# Minibinder design against a Paenibacillus DUF4878 protein

The target is a DUF4878 domain-containing protein from an unclassified Paenibacillus.

Target sequence: MLDGFRTIKQQKLSDDPELNSVVVSYLDDFNDIYKWSEYASDDFIAKVYMWCSGDTSESKTIDEMKALYAEISKETANITDYEINEMNKINADEYEVVVYRSWDNGSDDTAVYSMIKMDGVWKVDDRY

Starting binder sequence: SDEERLRELAEELERLLEDPNASVREIRDVAQEFMILMEETGSDDEEYKEVLKKYFQKAVELV

Every structure here is a computed model, and every binding outcome is predicted from such models rather than measured.

## 1. Positions 24 and 63

The first candidate mutates valine 24 to tryptophan and valine 63 to glutamine. Binder Val24, in helix 2, rests on target Arg127 and Tyr128, while the C-terminal Val63 sits among target Phe30, Phe44, Val48 and Tyr69.

Predicted binding is reduced, so the starting sequence remains the working design. Trp24 finds no lasting contact, and binder Arg28 loses its hold on target Trp51 and Arg127. Gln63 gains hydrogen bonds but may be too polar for this largely hydrophobic pocket.

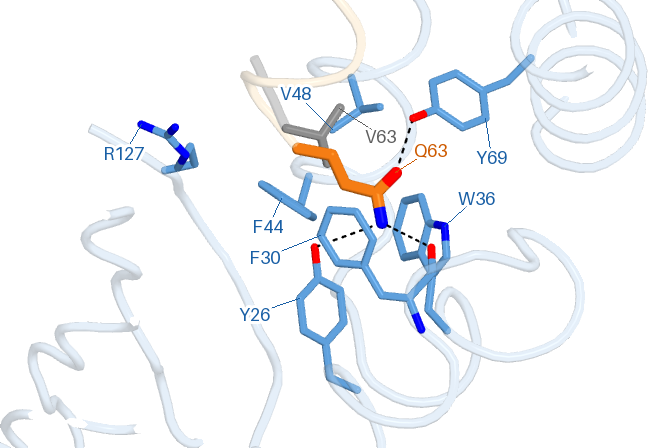
Valine 63 (gray) to glutamine (orange), with target residues including Tyr26, Phe30 and Tyr69 in blue. Dashes in these pictures mark polar contacts in a single prediction; the text goes by what most predictions agree on, which may be fewer bonds.

## 2. Positions 59 and 63

Here the mutations are alanine 59 to proline and valine 63 to alanine. Ala59, in binder helix 3, touches target Cys52, and Val63 occupies the pocket.

Predicted affinity falls sharply, and the binder cannot be placed reliably. Proline may distort the helix, and alanine probably underfills the pocket.

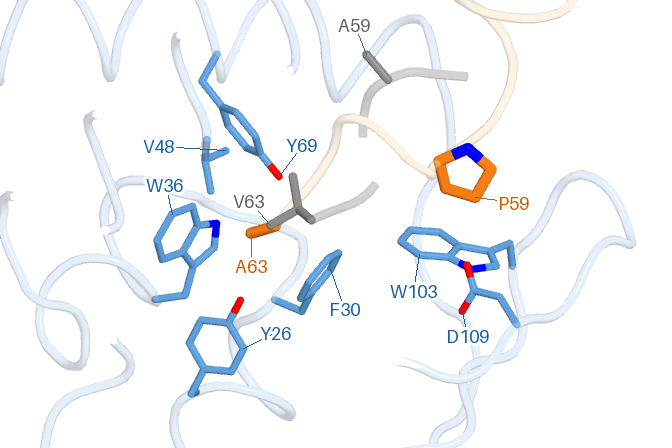
Valine 63 to alanine and alanine 59 to proline, with target Phe30, Val48 and Tyr69.

## 3. Positions 28, 60 and 61

This candidate changes arginine 28 to glutamate, valine 60 to isoleucine and glutamate 61 to serine. Arg28, in helix 2, lies on target Trp51 and hydrogen-bonds to the Arg127 backbone. In helix 3, Val60 touches a target patch including Phe30 and Thr76, and Glu61 contacts target Arg101, Trp103, Asn105 and Arg127.

It is a much poorer predicted binder. Glu28 loses the bond to Arg127, Ile60 leaves Phe30, and Ser61 appears too short to reach Asn105.

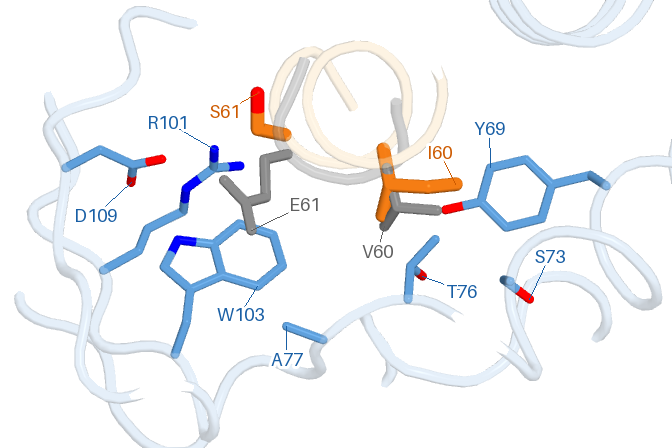
Valine 60 to isoleucine and glutamate 61 to serine, with target Thr76, Arg101 and Trp103.

## 4. Positions 35 and 61

The mutations are methionine 35 to isoleucine and glutamate 61 to glutamine. Met35, in helix 2, touches target Gly54; the Glu61 side chain lies against target Trp103 and bonds to Asn105.

Predicted binding is greatly improved, and this becomes the working design. Ile35 still touches Gly54. Gln61 keeps the Trp103 and Asn105 contacts and adds a hydrogen bond to target Ser107. A neutral amide may suit a site near the target's acidic Asp109, although Ile35 could also contribute.

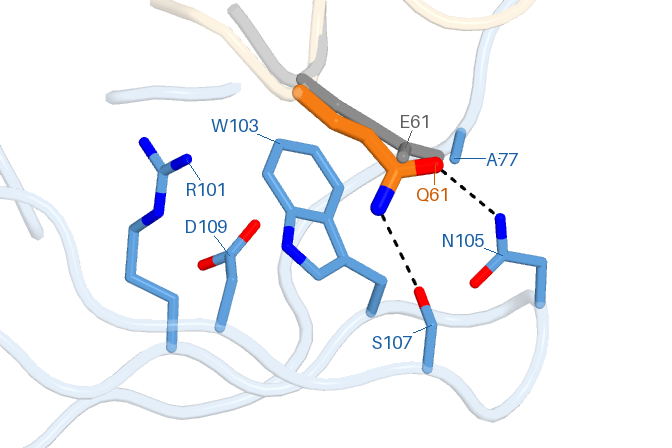
Glutamate 61 to glutamine, with target Trp103, Asn105, Ser107 and Asp109.

## 5. Positions 25, 62 and 63

This candidate combines arginine 25 to glutamate, leucine 62 to threonine and valine 63 to isoleucine. Arg25 forms a salt bridge with target Asp126 and touches Tyr128. Leu62 grazes target Trp51 and Arg127, and Val63 rests on target Phe30 and Val48.

Predicted affinity is far lower. The salt bridge disappears and Thr62 remains peripheral. Ile63 touches more of the pocket, so the contacts do not clearly explain so large a drop.

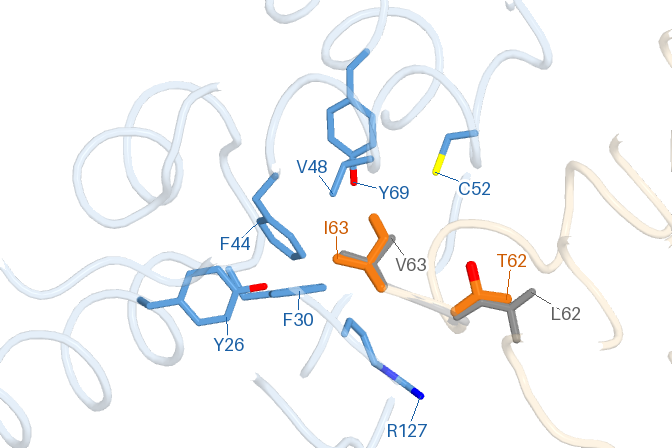
Valine 63 to isoleucine and leucine 62 to threonine, with target Phe30, Phe44 and Arg127.

## 6. Positions 28 and 32

Helix 2 receives arginine 28 to methionine and glutamine 32 to phenylalanine. Arg28 engages target Trp51 and Arg127, and Gln32 leans on target Met50.

The result is expected to be a much weaker binder. Both new side chains touch Trp51, but methionine cannot replace the hydrogen bond to the Arg127 backbone, a likely part of the cost.

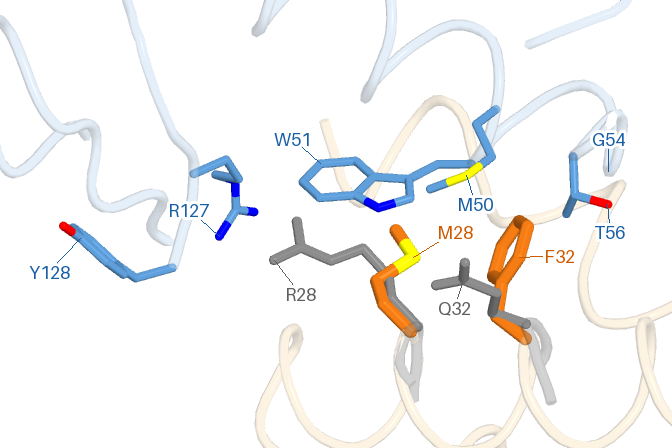
Arginine 28 to methionine and glutamine 32 to phenylalanine, with target Met50, Trp51 and Arg127.

## 7. Positions 62 and 63

The binder's tip is changed by leucine 62 to isoleucine and valine 63 to threonine. Leu62 only brushes the target, whereas Val63 nestles against target Phe30 and Val48.

Predicted affinity falls. Both residues gain backbone bonds to target Arg127, but Thr63 loses Phe30. Threonine has nearly valine's shape, which suggests that its hydroxyl is unwelcome here.

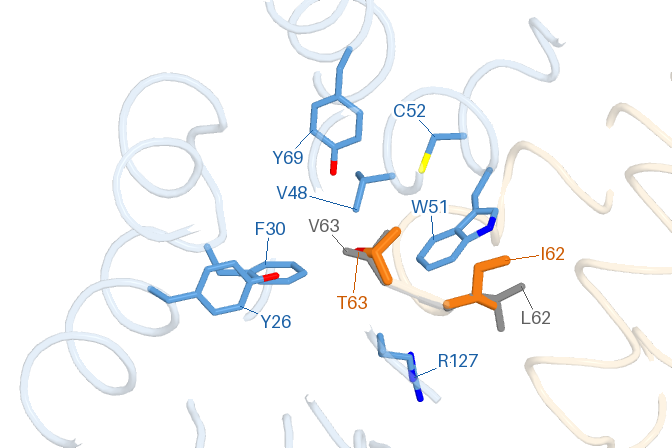
Valine 63 to threonine and leucine 62 to isoleucine, with target Phe30, Val48 and Arg127.

## 8. Positions 25 and 56

This candidate mutates arginine 25 to lysine and phenylalanine 56 to asparagine. Arg25 pairs with target Asp126, and Phe56, in helix 3, covers target Cys52, Ser53 and Gly54.

Predicted binding is greatly reduced. Lys25 has no consistent partner, Asn56 hardly reaches the target, and binder Ala59 leaves Cys52. Losing the aromatic ring probably loosens helix 3 from this surface.

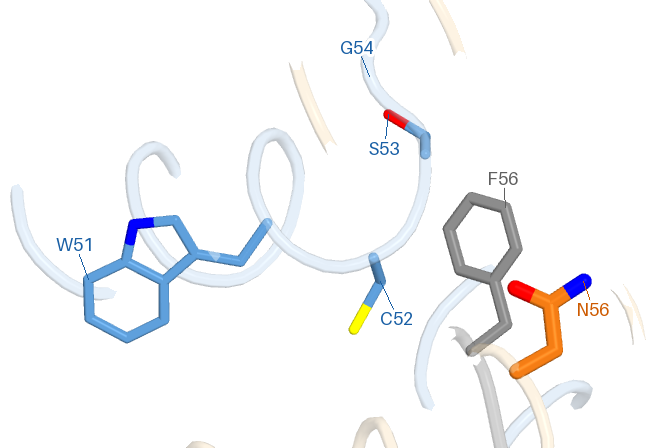
Phenylalanine 56 to asparagine, with target Trp51 through Gly54.

## 9. Positions 59 and 61

The mutations are alanine 59 to tryptophan and glutamine 61 to histidine. Ala59 touches target Cys52, and Gln61 bonds to target Asn105 and Ser107.

This is a far poorer predicted binder. Trp59 spreads onto target Tyr69, Ile72, Ser73 and Thr76, while the His61 side chain bonds to target Trp103 and Asp109 instead. The added packing may not offset losing the amide's bonds, or the indole may be too bulky.

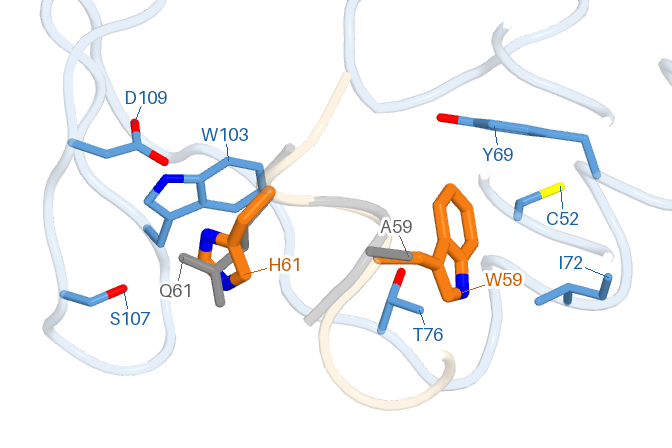
Glutamine 61 to histidine and alanine 59 to tryptophan, with target Cys52, Trp103 and Asp109.

## 10. Positions 59, 62 and 63

This candidate carries alanine 59 to aspartate, leucine 62 to isoleucine and valine 63 to alanine. Ala59 meets target Cys52, Leu62 skims target Trp51 and Arg127, and Val63 fills the pocket.

Predicted affinity falls steeply, and no dependable complex emerges. A charge against Cys52 and a partly empty pocket are both plausible causes.

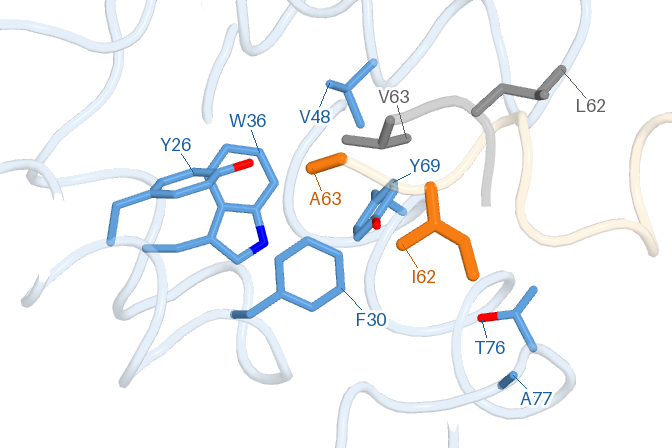
Valine 63 to alanine and leucine 62 to isoleucine, with target Phe30, Val48 and Tyr69.

## 11. Positions 25, 28 and 61

The changes are arginine 25 to asparagine, arginine 28 to glutamate and glutamine 61 to asparagine. The arginines bond to target Asp126 and Arg127 respectively, and Gln61 to target Asn105 and Ser107.

A much weaker binder is expected, and its placement is uncertain. Glu28 cannot donate arginine's hydrogen bond, and Asn61 may fall short of glutamine's partners.

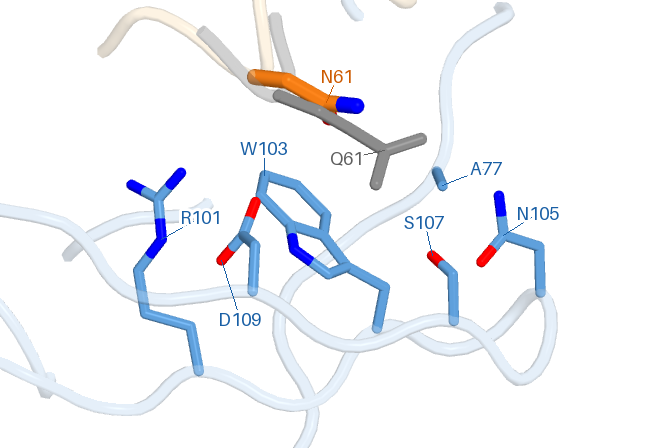
Glutamine 61 to asparagine, with target Trp103, Asn105 and Ser107.

## 12. Positions 24 and 57

This candidate mutates valine 24 to alanine and glutamine 57 to lysine. Val24 rests on target Arg127 and Tyr128, while Gln57, in helix 3, has no regular target contact.

Predicted affinity rises, and both mutations enter the working design. Ala24 only grazes those target residues, and Lys57 gains no partner. The contacts do not explain the gain, though a smaller residue at 24 might ease crowding.

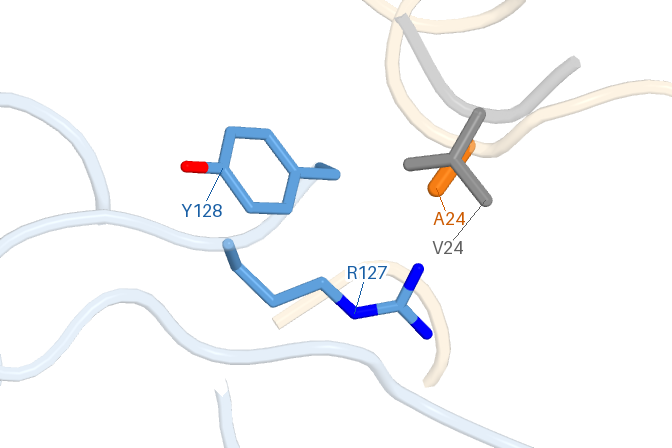
Valine 24 to alanine, with target Arg127 and Tyr128.

## 13. Positions 24, 55 and 62

The mutations are alanine 24 to proline, tyrosine 55 to glutamate and leucine 62 to alanine. Ala24 and Leu62 lightly touch target Arg127, and Tyr55, in helix 3, hydrogen-bonds to the backbone of target Trp51.

Predicted binding is sharply reduced, with no trustworthy bound arrangement. Glutamate is unlikely to replace tyrosine's hydrogen bond, and proline may disturb helix 2.

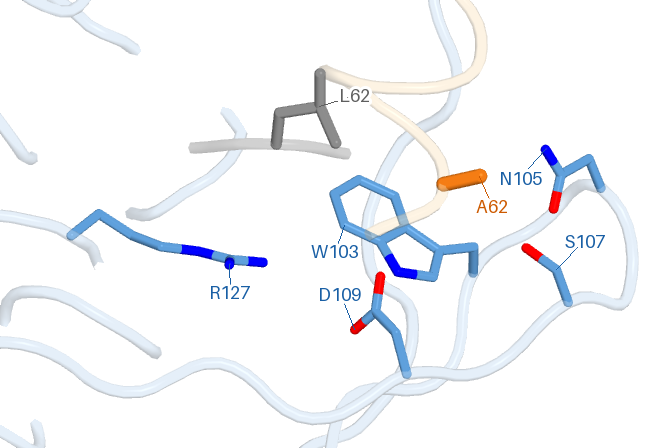
Leucine 62 to alanine, overlaid on the working design's pose, with target Trp103 and Arg127.

## 14. Positions 32 and 63

This candidate pairs glutamine 32 to tyrosine with valine 63 to aspartate. Gln32 touches target Met50, and Val63 lies against target Phe30 and Val48.

Predicted affinity is much lower. Tyr32 adds contact with target Thr56, and Asp63 hydrogen-bonds to target Tyr69. Burying a charged side chain among hydrophobic residues probably costs more than that bond returns.

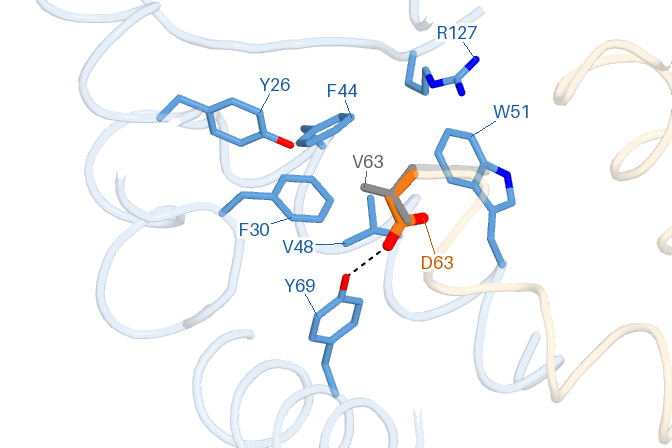
Valine 63 to aspartate, with target Phe30, Val48 and Tyr69.

## 15. Positions 39 and 61

Here the changes are glutamate 39 to tyrosine and glutamine 61 to leucine. Glu39, in helix 2, skims target Gly54 and Thr56; Gln61 lies on target Trp103 and bonds to Asn105 and Ser107.

The candidate is a poorer predicted binder. Tyr39 makes no lasting contact. Leu61 stays on Trp103 without the side-chain hydrogen bonds, suggesting that packing alone serves this site less well.

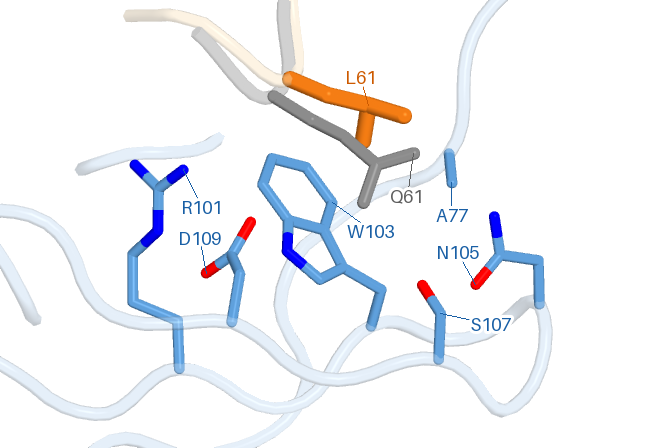
Glutamine 61 to leucine, with target Trp103, Asn105 and Ser107.

## 16. Positions 25, 28 and 32

Helix 2 receives arginine 25 to glutamate, arginine 28 to lysine and glutamine 32 to methionine. Arg25 contacts target Asp126 and Tyr128, Arg28 engages target Trp51 and Arg127, and Gln32 touches target Met50.

Predicted affinity is higher, making this the working design. Glu25 keeps Tyr128 without the salt bridge, which therefore seems dispensable. Lys28 preserves arginine's packing and hydrogen bond, still close to the like charge of Arg127. Met32 reaches both Met50 and Trp51, a possible source of the gain, although its effect is not isolated.

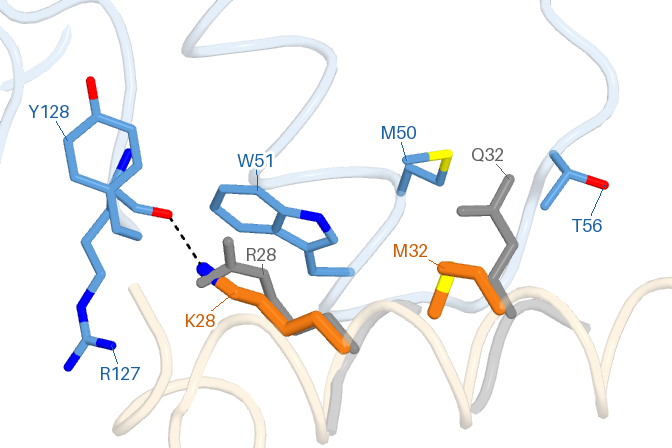
Arginine 28 to lysine and glutamine 32 to methionine, with target Met50, Trp51 and Arg127.

## 17. Positions 28 and 60

This candidate mutates lysine 28 to isoleucine and valine 60 to proline. Lys28 contacts target Trp51 and the Arg127 backbone, and Val60 rests on target Thr76.

Predicted binding is reduced. Ile28 keeps Trp51 but loses the hydrogen bond. Pro60 adds target Cys52 yet may shift the binder's tip, since Val63 leaves target Phe30. Binder Ile36 also loses target Thr56.

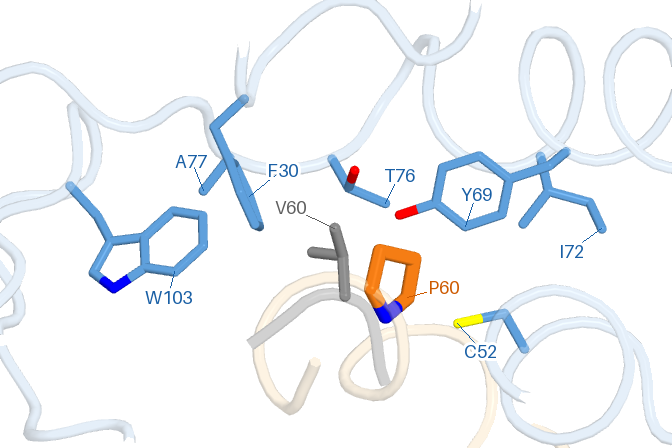
Valine 60 to proline, with target Phe30, Cys52 and Thr76.

## 18. Positions 60 and 61

The mutations are valine 60 to proline and glutamine 61 to glutamate. Val60 touches target Thr76, and Gln61 bonds to target Asn105 and Ser107.

This is expected to be a far weaker binder, and its position on the target is unresolved. Proline may strain the helix, while glutamate would return negative charge near target Asp109.

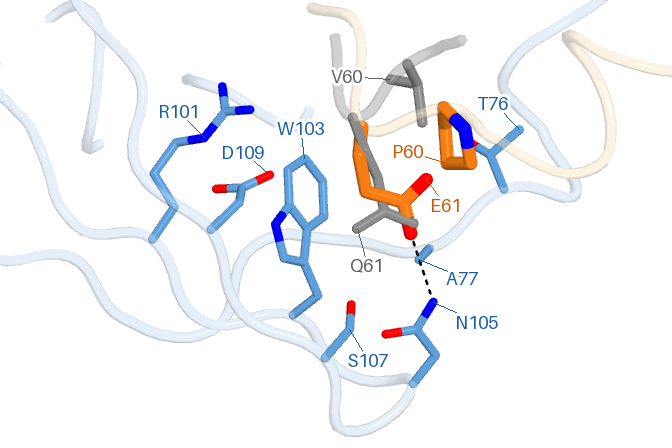
Glutamine 61 to glutamate and valine 60 to proline, with target Thr76, Trp103 and Asp109.

## The resulting design and the target's preferences

Candidate 16, which also carries the mutations of candidates 4 and 12, is the best overall. Its predicted affinity is far higher than the starting binder's, and its interface is modeled with confidence.

Final binder sequence: SDEERLRELAEELERLLEDPNASAEEIKDVAMEFIILMEETGSDDEEYKEVLKKYFKKAVQLV

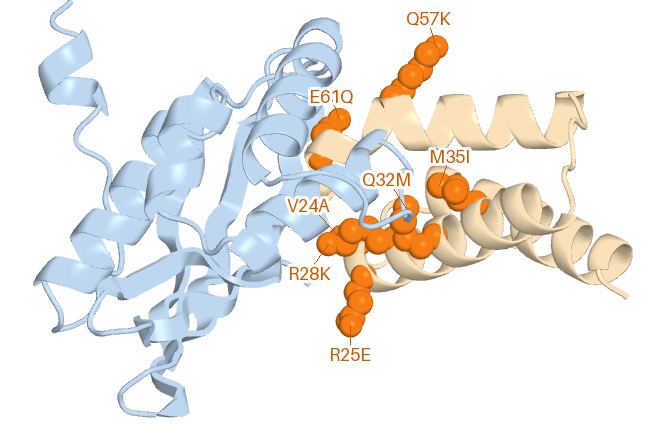
The final complex, with the target pale blue, the binder pale orange and side chains that differ from the start as orange spheres.

Because mutations come in groups, preferences at single positions are inferences. The predictions favor a binder anchored by its C-terminal end, with backbone hydrogen bonds to target Arg101, Tyr113 and Arg127. Position 63 suits a compact hydrophobic valine against target Phe30 and Val48; every candidate replacing it fares worse. Position 61 suits glutamine, which lies on target Trp103 and reaches Asn105 and Ser107 with a neutral amide.

Along helix 3, the predictions favor keeping aromatic Tyr55 and Phe56 against target Trp51 through Gly54, small Ala59 on target Cys52, and Val60 on target Thr76. In helix 2, they favor lysine or arginine at 28 to touch target Trp51 and bond to the Arg127 backbone. Small Ala24, flexible Met32 and hydrophobic Ile35 and Ile36 complete that face, and position 25 need not form a salt bridge.

The predictions argue against prolines in these helices, acidic or purely hydrophobic residues at 28, aromatic rings at 32, bulk or charge at 59, and polar side chains at 63, even where such changes add contacts.